Target sequence: MLEVRVVPNEITDNAAISACEKGSQVQWQLALNSVRLMPDVRLVPNEITYSAAISSCGKGGQWQLALNLLSLMPAVRLVPNEITYIVAVSACENGGQWQLALSLLSLMPDVRVVPNVITYNAPISACKKAGQWQLALDLLSHMPAARVVPNEITYNAAISACEQSYEIERGLQLLWESKERGGSLSVGLTE

Starting binder sequence: MSFEELYDEIDGEDPRTVFRIIVDAYDDAVENGDSDEAIDELIDFAIDYFFRKYGLPDPRRRF

Here is the predicted structure of the unmutated complex.
Amino acid sequence: MLEVRVVPNEITDNAAISACEKGSQVQWQLALNSVRLMPDVRLVPNEITYSAAISSCGKGGQWQLALNLLSLMPAVRLVPNEITYIVAVSACENGGQWQLALSLLSLMPDVRVVPNVITYNAPISACKKAGQWQLALDLLSHMPAARVVPNEITYNAAISACEQSYEIERGLQLLWESKERGGSLSVGLTE
Amino acid sequence: MSFEELYDEIDGEDPRTVFRIIVDAYDDAVENGDSDEAIDELIDFAIDYFFRKYGLPDPRRRF
């Protein structure tokens, strides 16, 4: 008997599509329910399943649930990957949890996951929102050593931190650096 | 916001308030997806303003 084995994946995909249409609050509940129902249909959740559920929980403001899902991955023999950490630090940012966002970033080398600009921007933004201006600027200063190139979002957060800490000269330098790094700004070249 | 509106807002304000107003305008320009040219003009305005008004170093000139 041939059976199409994409039905449980379609259930997961349908839940994600339905949640996007209905907003963040519904999205995380559907994603969580999809993960909980997968064993009942003899499907094994994978890294993509957990990352989608973590992302949905974070967007729904459920940062504790997002981190609980992350912490459960080893128990089901899943290894969190780069995308998993991206959505987990974003959940911490959305939940105002700057200390947890920093903890996740600092753990990434220990589990051999390479940080990127997104995994730096989320803790930086969380620090800025929490009034931790020096910590946000310290994170920016560490990005070159980690071989991570700041982007516009990174500079925006750091410039705001300079404004809040009354570091006008440093803020002007960062504004200028953000302009230099956007060096493809004028495309008025005749070609 | 136009530079005329910006200049009217910062006129007579202390340097910390001026910087806050400029960073708010920068944040708005980035959030609204303003052109790179518009953002560059704002940055140039801020550097020139603080150099001329308060003598702060101009990062473009390395003086």

The target is a pentatricopeptide repeat-containing protein from Polarella glacialis, and the site is a mostly helical stretch from E152 to K179. It offers the nonpolar side chains of I159, I168, L172, L175 and W176, among charged ones such as E152, E163, E169 and K179. The 63-residue minibinder meets it with helix 2, helix 3 and a C-terminal loop. Residues numbered up to 63 here are the binder's, and all higher numbers are the target's.

All structures and outcomes are computed, with nothing measured in a lab. Each mutant is compared with its parent, the best design so far.

## Mutant 1

What does R16H/Y26F/V30I/D36S do? Predicted binding is about the same, so the parent stays. On helix 2, H16 still rests against Y166 but lacks the arginine's hydrogen bond to it. F26 keeps the tyrosine's contacts with N156, I159 and L175, and I30 reaches E152, which valine only grazes. Position 36, on helix 3, has no lasting contact either way. Small gains and losses may cancel.

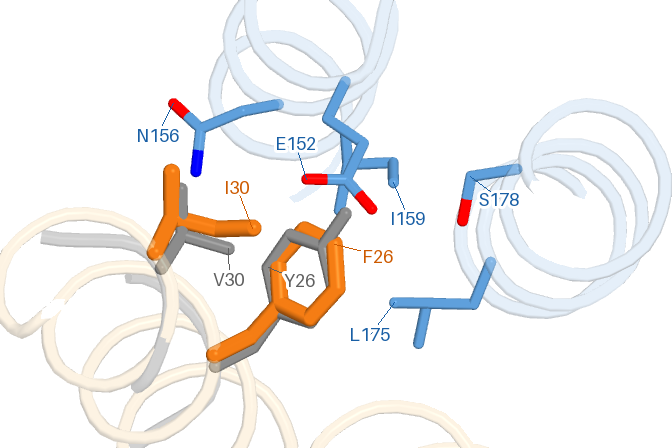
Y26F and V30I are shown with old side chains in gray, new ones in orange, and target residues E152, N156, I159, L175 and S178 in blue. Here and below, any dashes link polar atoms that lie close in one sampled model; the text follows the consensus of the predictions, so the two can differ.

## Mutant 2

How does Y26F/D36A fare? It is predicted to bind worse and is dropped. This time F26 holds only L175, losing N156 and I159, while A36 makes no steady contact. The reduced packing could explain the decline, but the same phenylalanine keeps those neighbours in mutant 1, so it cannot simply be blamed on the missing hydroxyl.

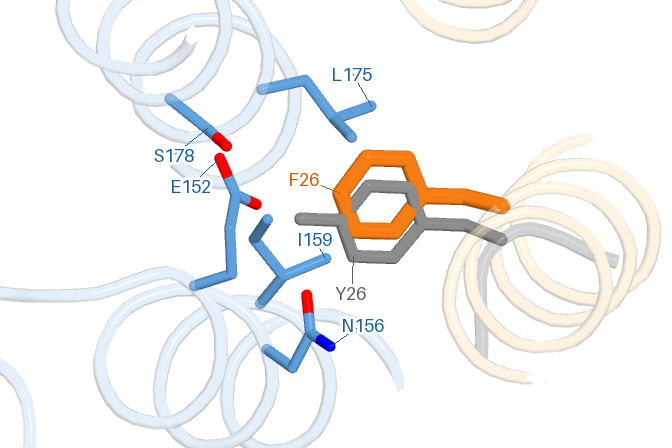
Y26F is shown among target residues N156, I159, L175 and S178.

## Mutant 3

What comes of R20Q/V30L? Predicted binding hardly moves, and neither replacement is kept. Q20 lies against E163 as the arginine does, which suggests that a positive charge is not essential at this helix 2 position, despite the acidic neighbour. L30, like valine, only brushes E152 and N156.

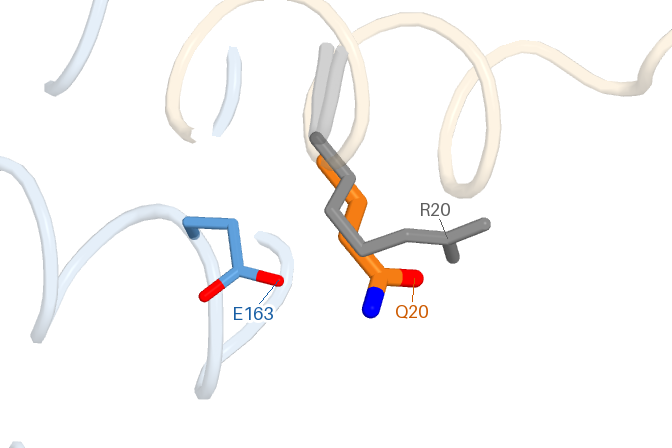
R20Q is shown beside target residue E163.

## Mutant 4

What happens with R16H/R20Y/I43E/D44E? The mutant is predicted to bind far worse. It cannot be placed reliably on the target, so only the parent's contacts offer clues. There, helix 3 sets I43 against L175 and K179, and D44 forms a salt bridge with K179. A glutamate at 43 would press a charge against a leucine, a plausible cost, though the other replacements may contribute.

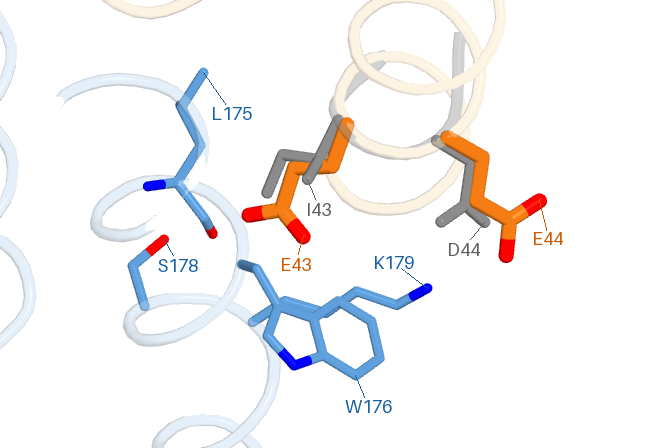
I43E and D44E are laid onto the parent's pose, near target residues L175, W176 and K179.

## Mutant 5

Where does F19L/R60F lead? It leads to far worse predicted binding, with no dependable model of the complex. In the parent, F19 of helix 2 nestles among E163, I168, G171 and L172, and R60 in the loop leans on W176. Glycine has no side chain, so G171 may leave a hollow that a ring fills better than leucine. The two replacements are not tested apart, however.

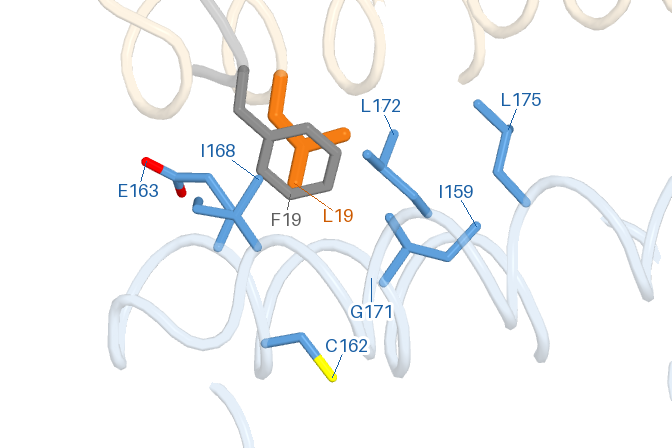
F19L is shown with target residues including E163, I168, G171 and L172.

## Mutant 6

What is the effect of R16H/F63Q? This mutant is predicted to bind better and becomes the parent. H16 gives up the hydrogen bond to Y166 but touches both Y166 and I168, perhaps because a compact ring fits well against the pair. The terminal residue 63 has no steady contact before or after. The contacts point toward H16, but they do not establish it as the cause.

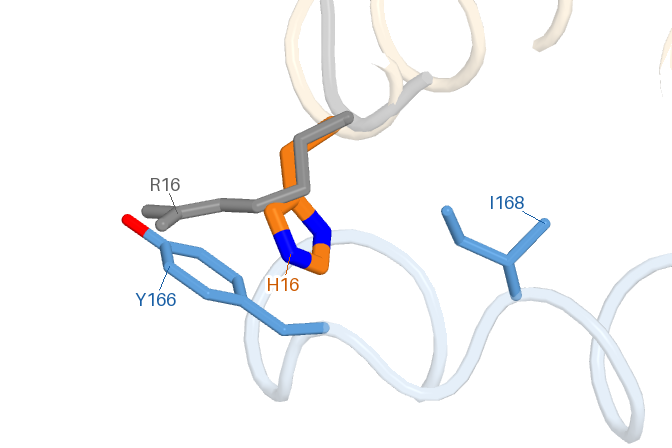
R16H is shown next to target residues Y166 and I168.

## Mutant 7

How does Y26R/P57D compare? Predicted binding is worse, so the parent stands. In this parent, Y26 contacts I159 and L175 and hydrogen-bonds to S178. R26 bonds to both N156 and S178 and keeps L175, but loses I159. In the loop, D57 brings a negative charge close to E169, where proline had rested, and L56 comes away from I168. Repulsion and lost nonpolar packing probably outweigh the added hydrogen bond.

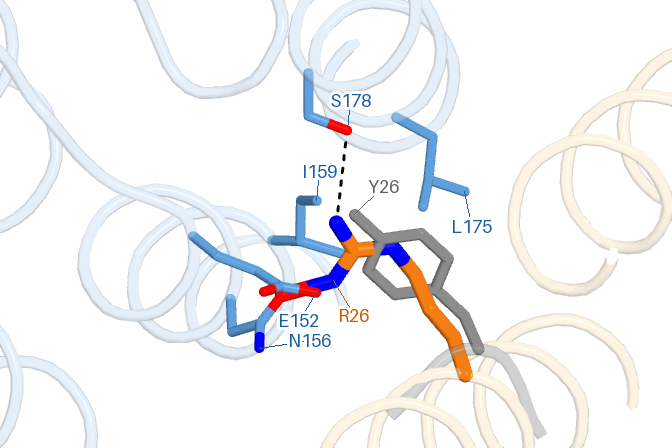
Y26R is shown amid target residues N156, I159, L175 and S178.

## Mutant 8

What follows from D27S/V30Y? Better binding is predicted, and both replacements carry forward. D27 only skims N156 in the parent, whereas the small, neutral S27 hydrogen-bonds to it, and Y26 now packs against it too. Y30 touches E152, as valine does in the parent. Removing a negative charge from a helix that faces E152 and E163 may also help, though the credit belongs to the pair.

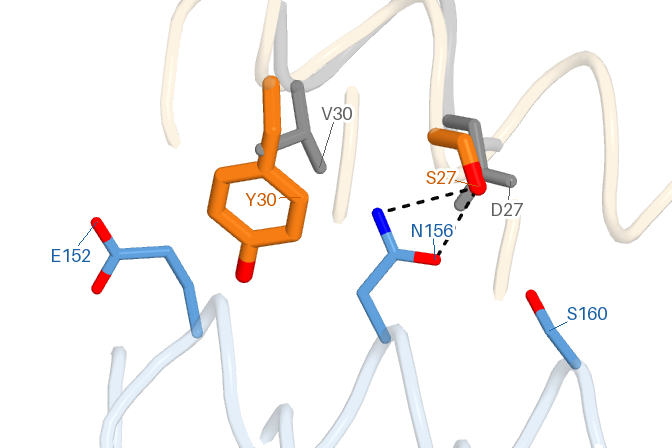
D27S and V30Y are shown with target residues E152, N156 and S160.

## Mutant 9

What does Y30F/I47Y change? It is predicted to bind far worse and is set aside. F30 still meets E152. On helix 3, Y47 keeps the isoleucine's contact with W176, adds L172, and hydrogen-bonds to the backbone of L172 and Q173, while L56 shifts from I168 to E169. These contacts do not explain so large a loss. The bulky tyrosine may strain the fit, but that is a guess.

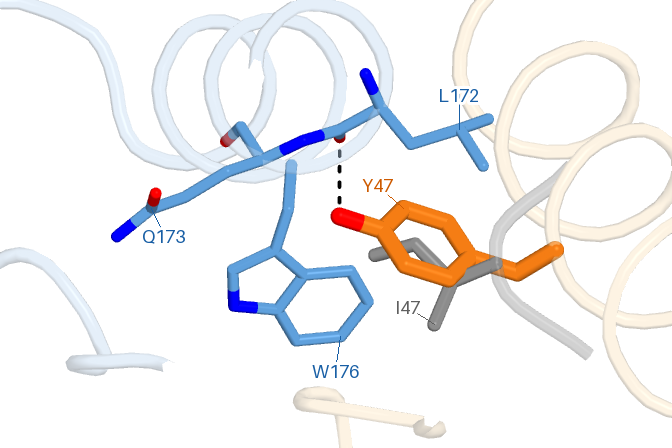
I47Y is shown against target residues L172, Q173 and W176.

## Mutant 10

How does the design respond to V23A/I43K/F50W/L56S? Predicted binding is far worse, and no trustworthy pose emerges. All four positions supply nonpolar packing in the parent: V23 on I159, S160 and E163, I43 on L175 and K179, F50 on I168 and L172, and L56 on I168. Alanine and serine remove bulk, tryptophan adds it, and lysine would put a positive charge beside K179. Any of these could be responsible.

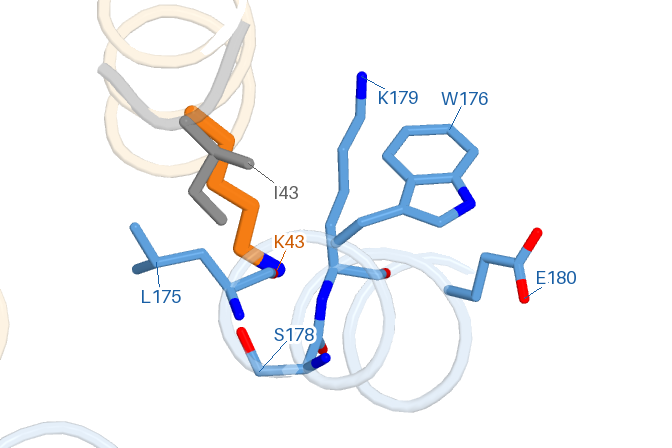
I43K is overlaid on the parent's pose, with target residues including L175, W176 and K179.

## Mutant 11

What about E31F/F50M? The mutant is predicted to bind about as well as the parent, which is retained. Position 31 on helix 2 makes no lasting contact in either form. On helix 3, M50 covers I168 and L172 just as phenylalanine does, so a flexible nonpolar chain seems able to stand in for the ring.

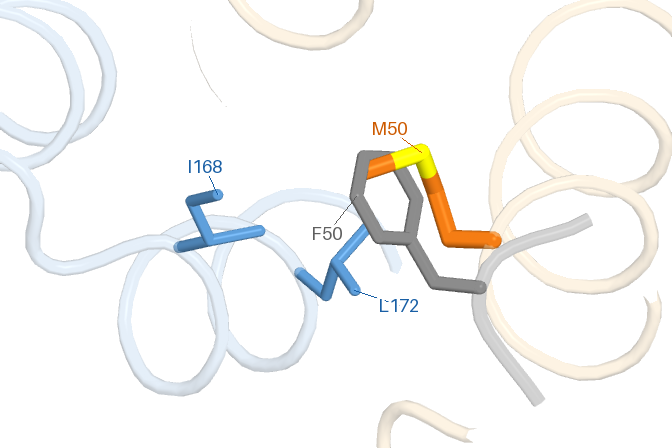
F50M is shown beside target residues I168 and L172.

## Mutant 12

What results from H16R/S27T? Predicted binding is essentially unchanged, and the parent keeps H16 and S27. Restoring arginine preserves the Y166 contact but loses I168, and T27 merely grazes N156 where serine bonds to it. Neither lost contact appears essential here, which is a reason for caution in crediting them with the gains of mutants 6 and 8.

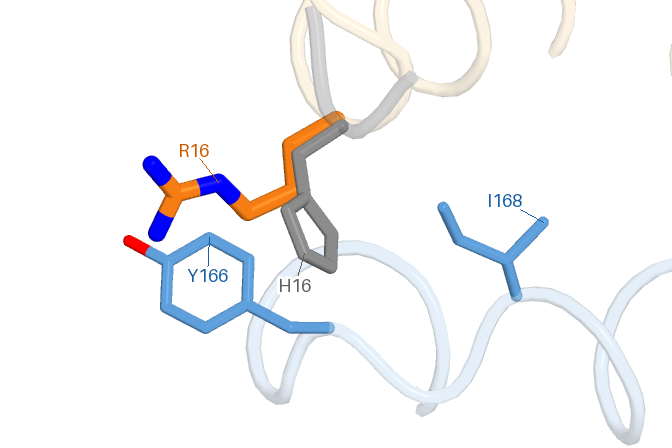
H16R is shown with target residues Y166 and I168.

## Mutant 13

How does F19R/S27Q/D40M/D44S turn out? It is predicted to bind far worse, with its placement left uncertain. Arginine would bring a charge into the largely nonpolar niche that F19 occupies by I168, G171 and L172. S44 cannot form the salt bridge with K179, and the parent's contacts from S27 to N156 and from D40 to K179 are also at risk. As in mutant 5, losing F19 is a likely cause, though not an isolated one.

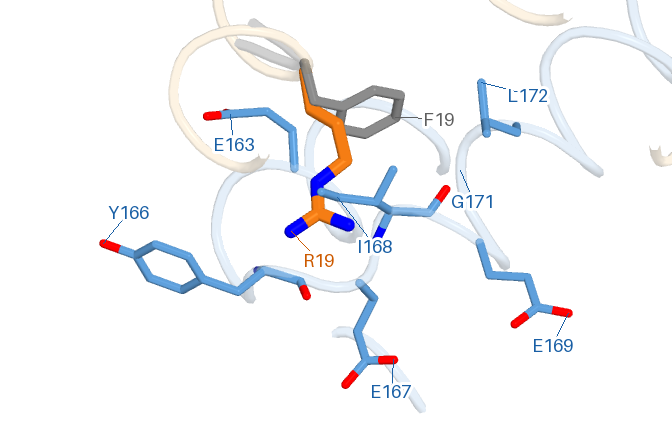
F19R is laid onto the parent's pose, among target residues E163, I168, G171 and L172.

## Mutant 14

What does Y30I/I47L/F50M/R60S bring? It is predicted to bind better, and all four replacements pass into the new parent. I30 touches N156 as well as E152, and L47 adds L172 to the contact with W176. M50 holds L172 but not I168, and S60 still meets W176. Elsewhere, L56 trades I168 for E169, and D36 comes near the like-charged E152.

Medium-sized aliphatic side chains at 30 and 47 may fit well enough to offset these costs. L47 spans the same two nonpolar residues as Y47 in mutant 9, but with less bulk and no hydroxyl to accommodate.

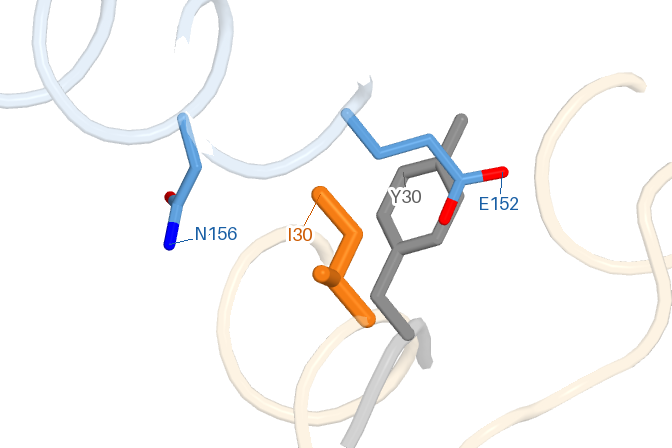
Y30I is shown next to target residues E152 and N156.

## Mutant 15

What happens under V23F/Y26N/D44Q/S60W? Far worse binding is predicted, and the complex cannot be modelled with confidence. Phenylalanine may be too large for the space V23 fills against I159, S160 and E163. Asparagine probably cannot match the reach of Y26 across N156, I159, L175 and S178. Q44 lacks the charge that pairs with K179, and W60 adds bulk by W176. Their separate effects are unknown.

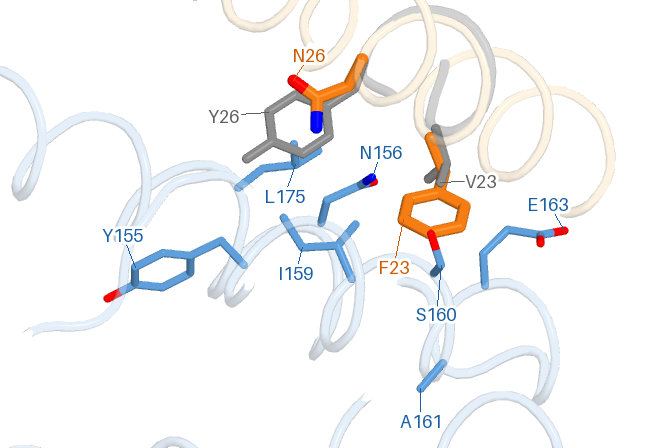
V23F and Y26N are overlaid on the parent's pose, with target residues including N156, I159, S160, E163 and L175.

## Mutant 16

Where does Y26F/R62N leave the design? Predicted binding is about level with the parent's, and the mutant is not adopted. F26 loses the hydrogen bond to S178 but stays against N156, I159 and L175. In the loop, N62 loses the arginine's bond to Q173. Both bonds seem dispensable, suggesting that the ring at 26 matters more than its hydroxyl.

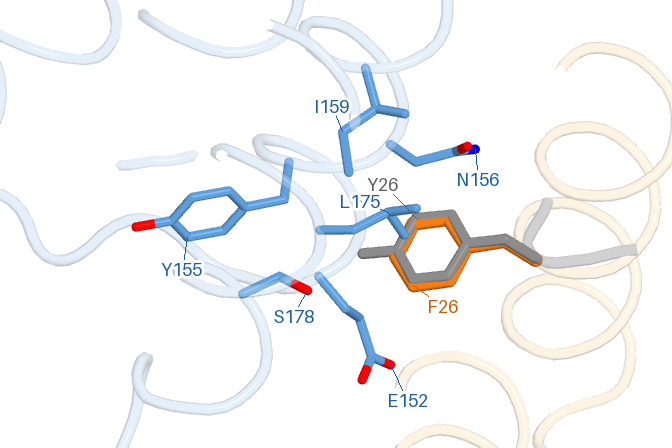
Y26F is shown near target residues N156, I159, L175 and S178.

## Mutant 17

And how does Y26F/P57Y do? It is predicted to bind much like the parent, which remains in place. F26 again keeps its packing without the S178 bond. Where proline rests on E169, Y57 makes a backbone hydrogen bond to it and lies against L172, Q173 and W176. H16 gains hydrogen bonding to E163, and R61 a salt bridge with E169. Yet L56 leaves L172, and P59 leaves Q173 and W176, so the tyrosine seems mainly to take over surface the loop already covers.

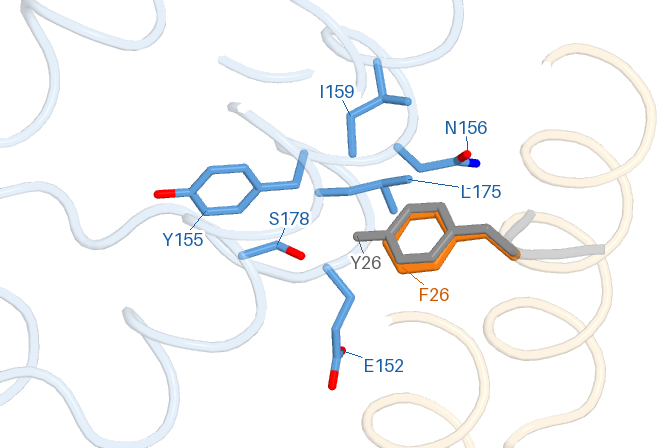
Y26F is shown with target residues including Y155, N156, I159 and L175.

## The resulting design

The best design overall is mutant 14, which is predicted to bind far better than the start and has a confidently modelled interface. It differs from the start by R16H/D27S/V30I/I47L/F50M/R60S/F63Q.

Final binder sequence: MSFEELYDEIDGEDPHTVFRIIVDAYSDAIENGDSDEAIDELIDFALDYMFRKYGLPDPSRRQ

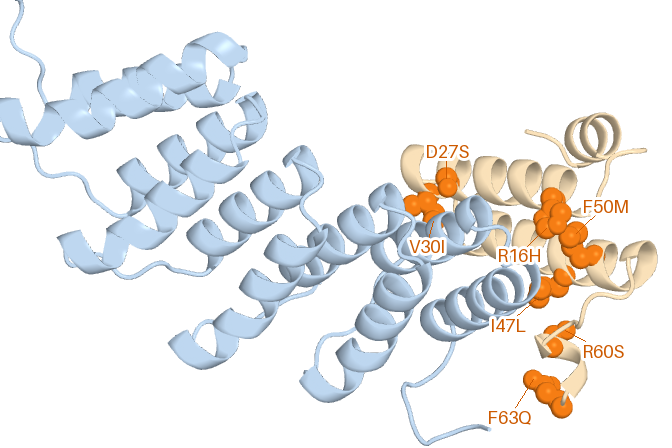
The whole final complex is shown with the target in pale blue, the binder in pale orange, and side chains that differ from the start as orange spheres.

The predictions favor a binder that covers this target's nonpolar surface with closely sized side chains. On helix 2, that means phenylalanine at 19 over G171 and L172, a small nonpolar residue such as valine at 23, and an aromatic ring at 26 across I159 and L175. On helix 3, it means isoleucine at 43, leucine or isoleucine at 47 against W176, and methionine or phenylalanine at 50, with D44 paired to K179.

Around this core, the favored design has histidine at 16, serine at 27 and isoleucine at 30, though these positions accept alternatives, and extra hydrogen bonds are no guarantee of better predicted binding. Because every mutant combines replacements, the warnings are inferences: avoid charge at 19 or 43, loss of the ring at 19 or 26, marked size changes at 23, a bulky ring at 47, loss of the aspartate at 44, and an acid at 57 beside E169.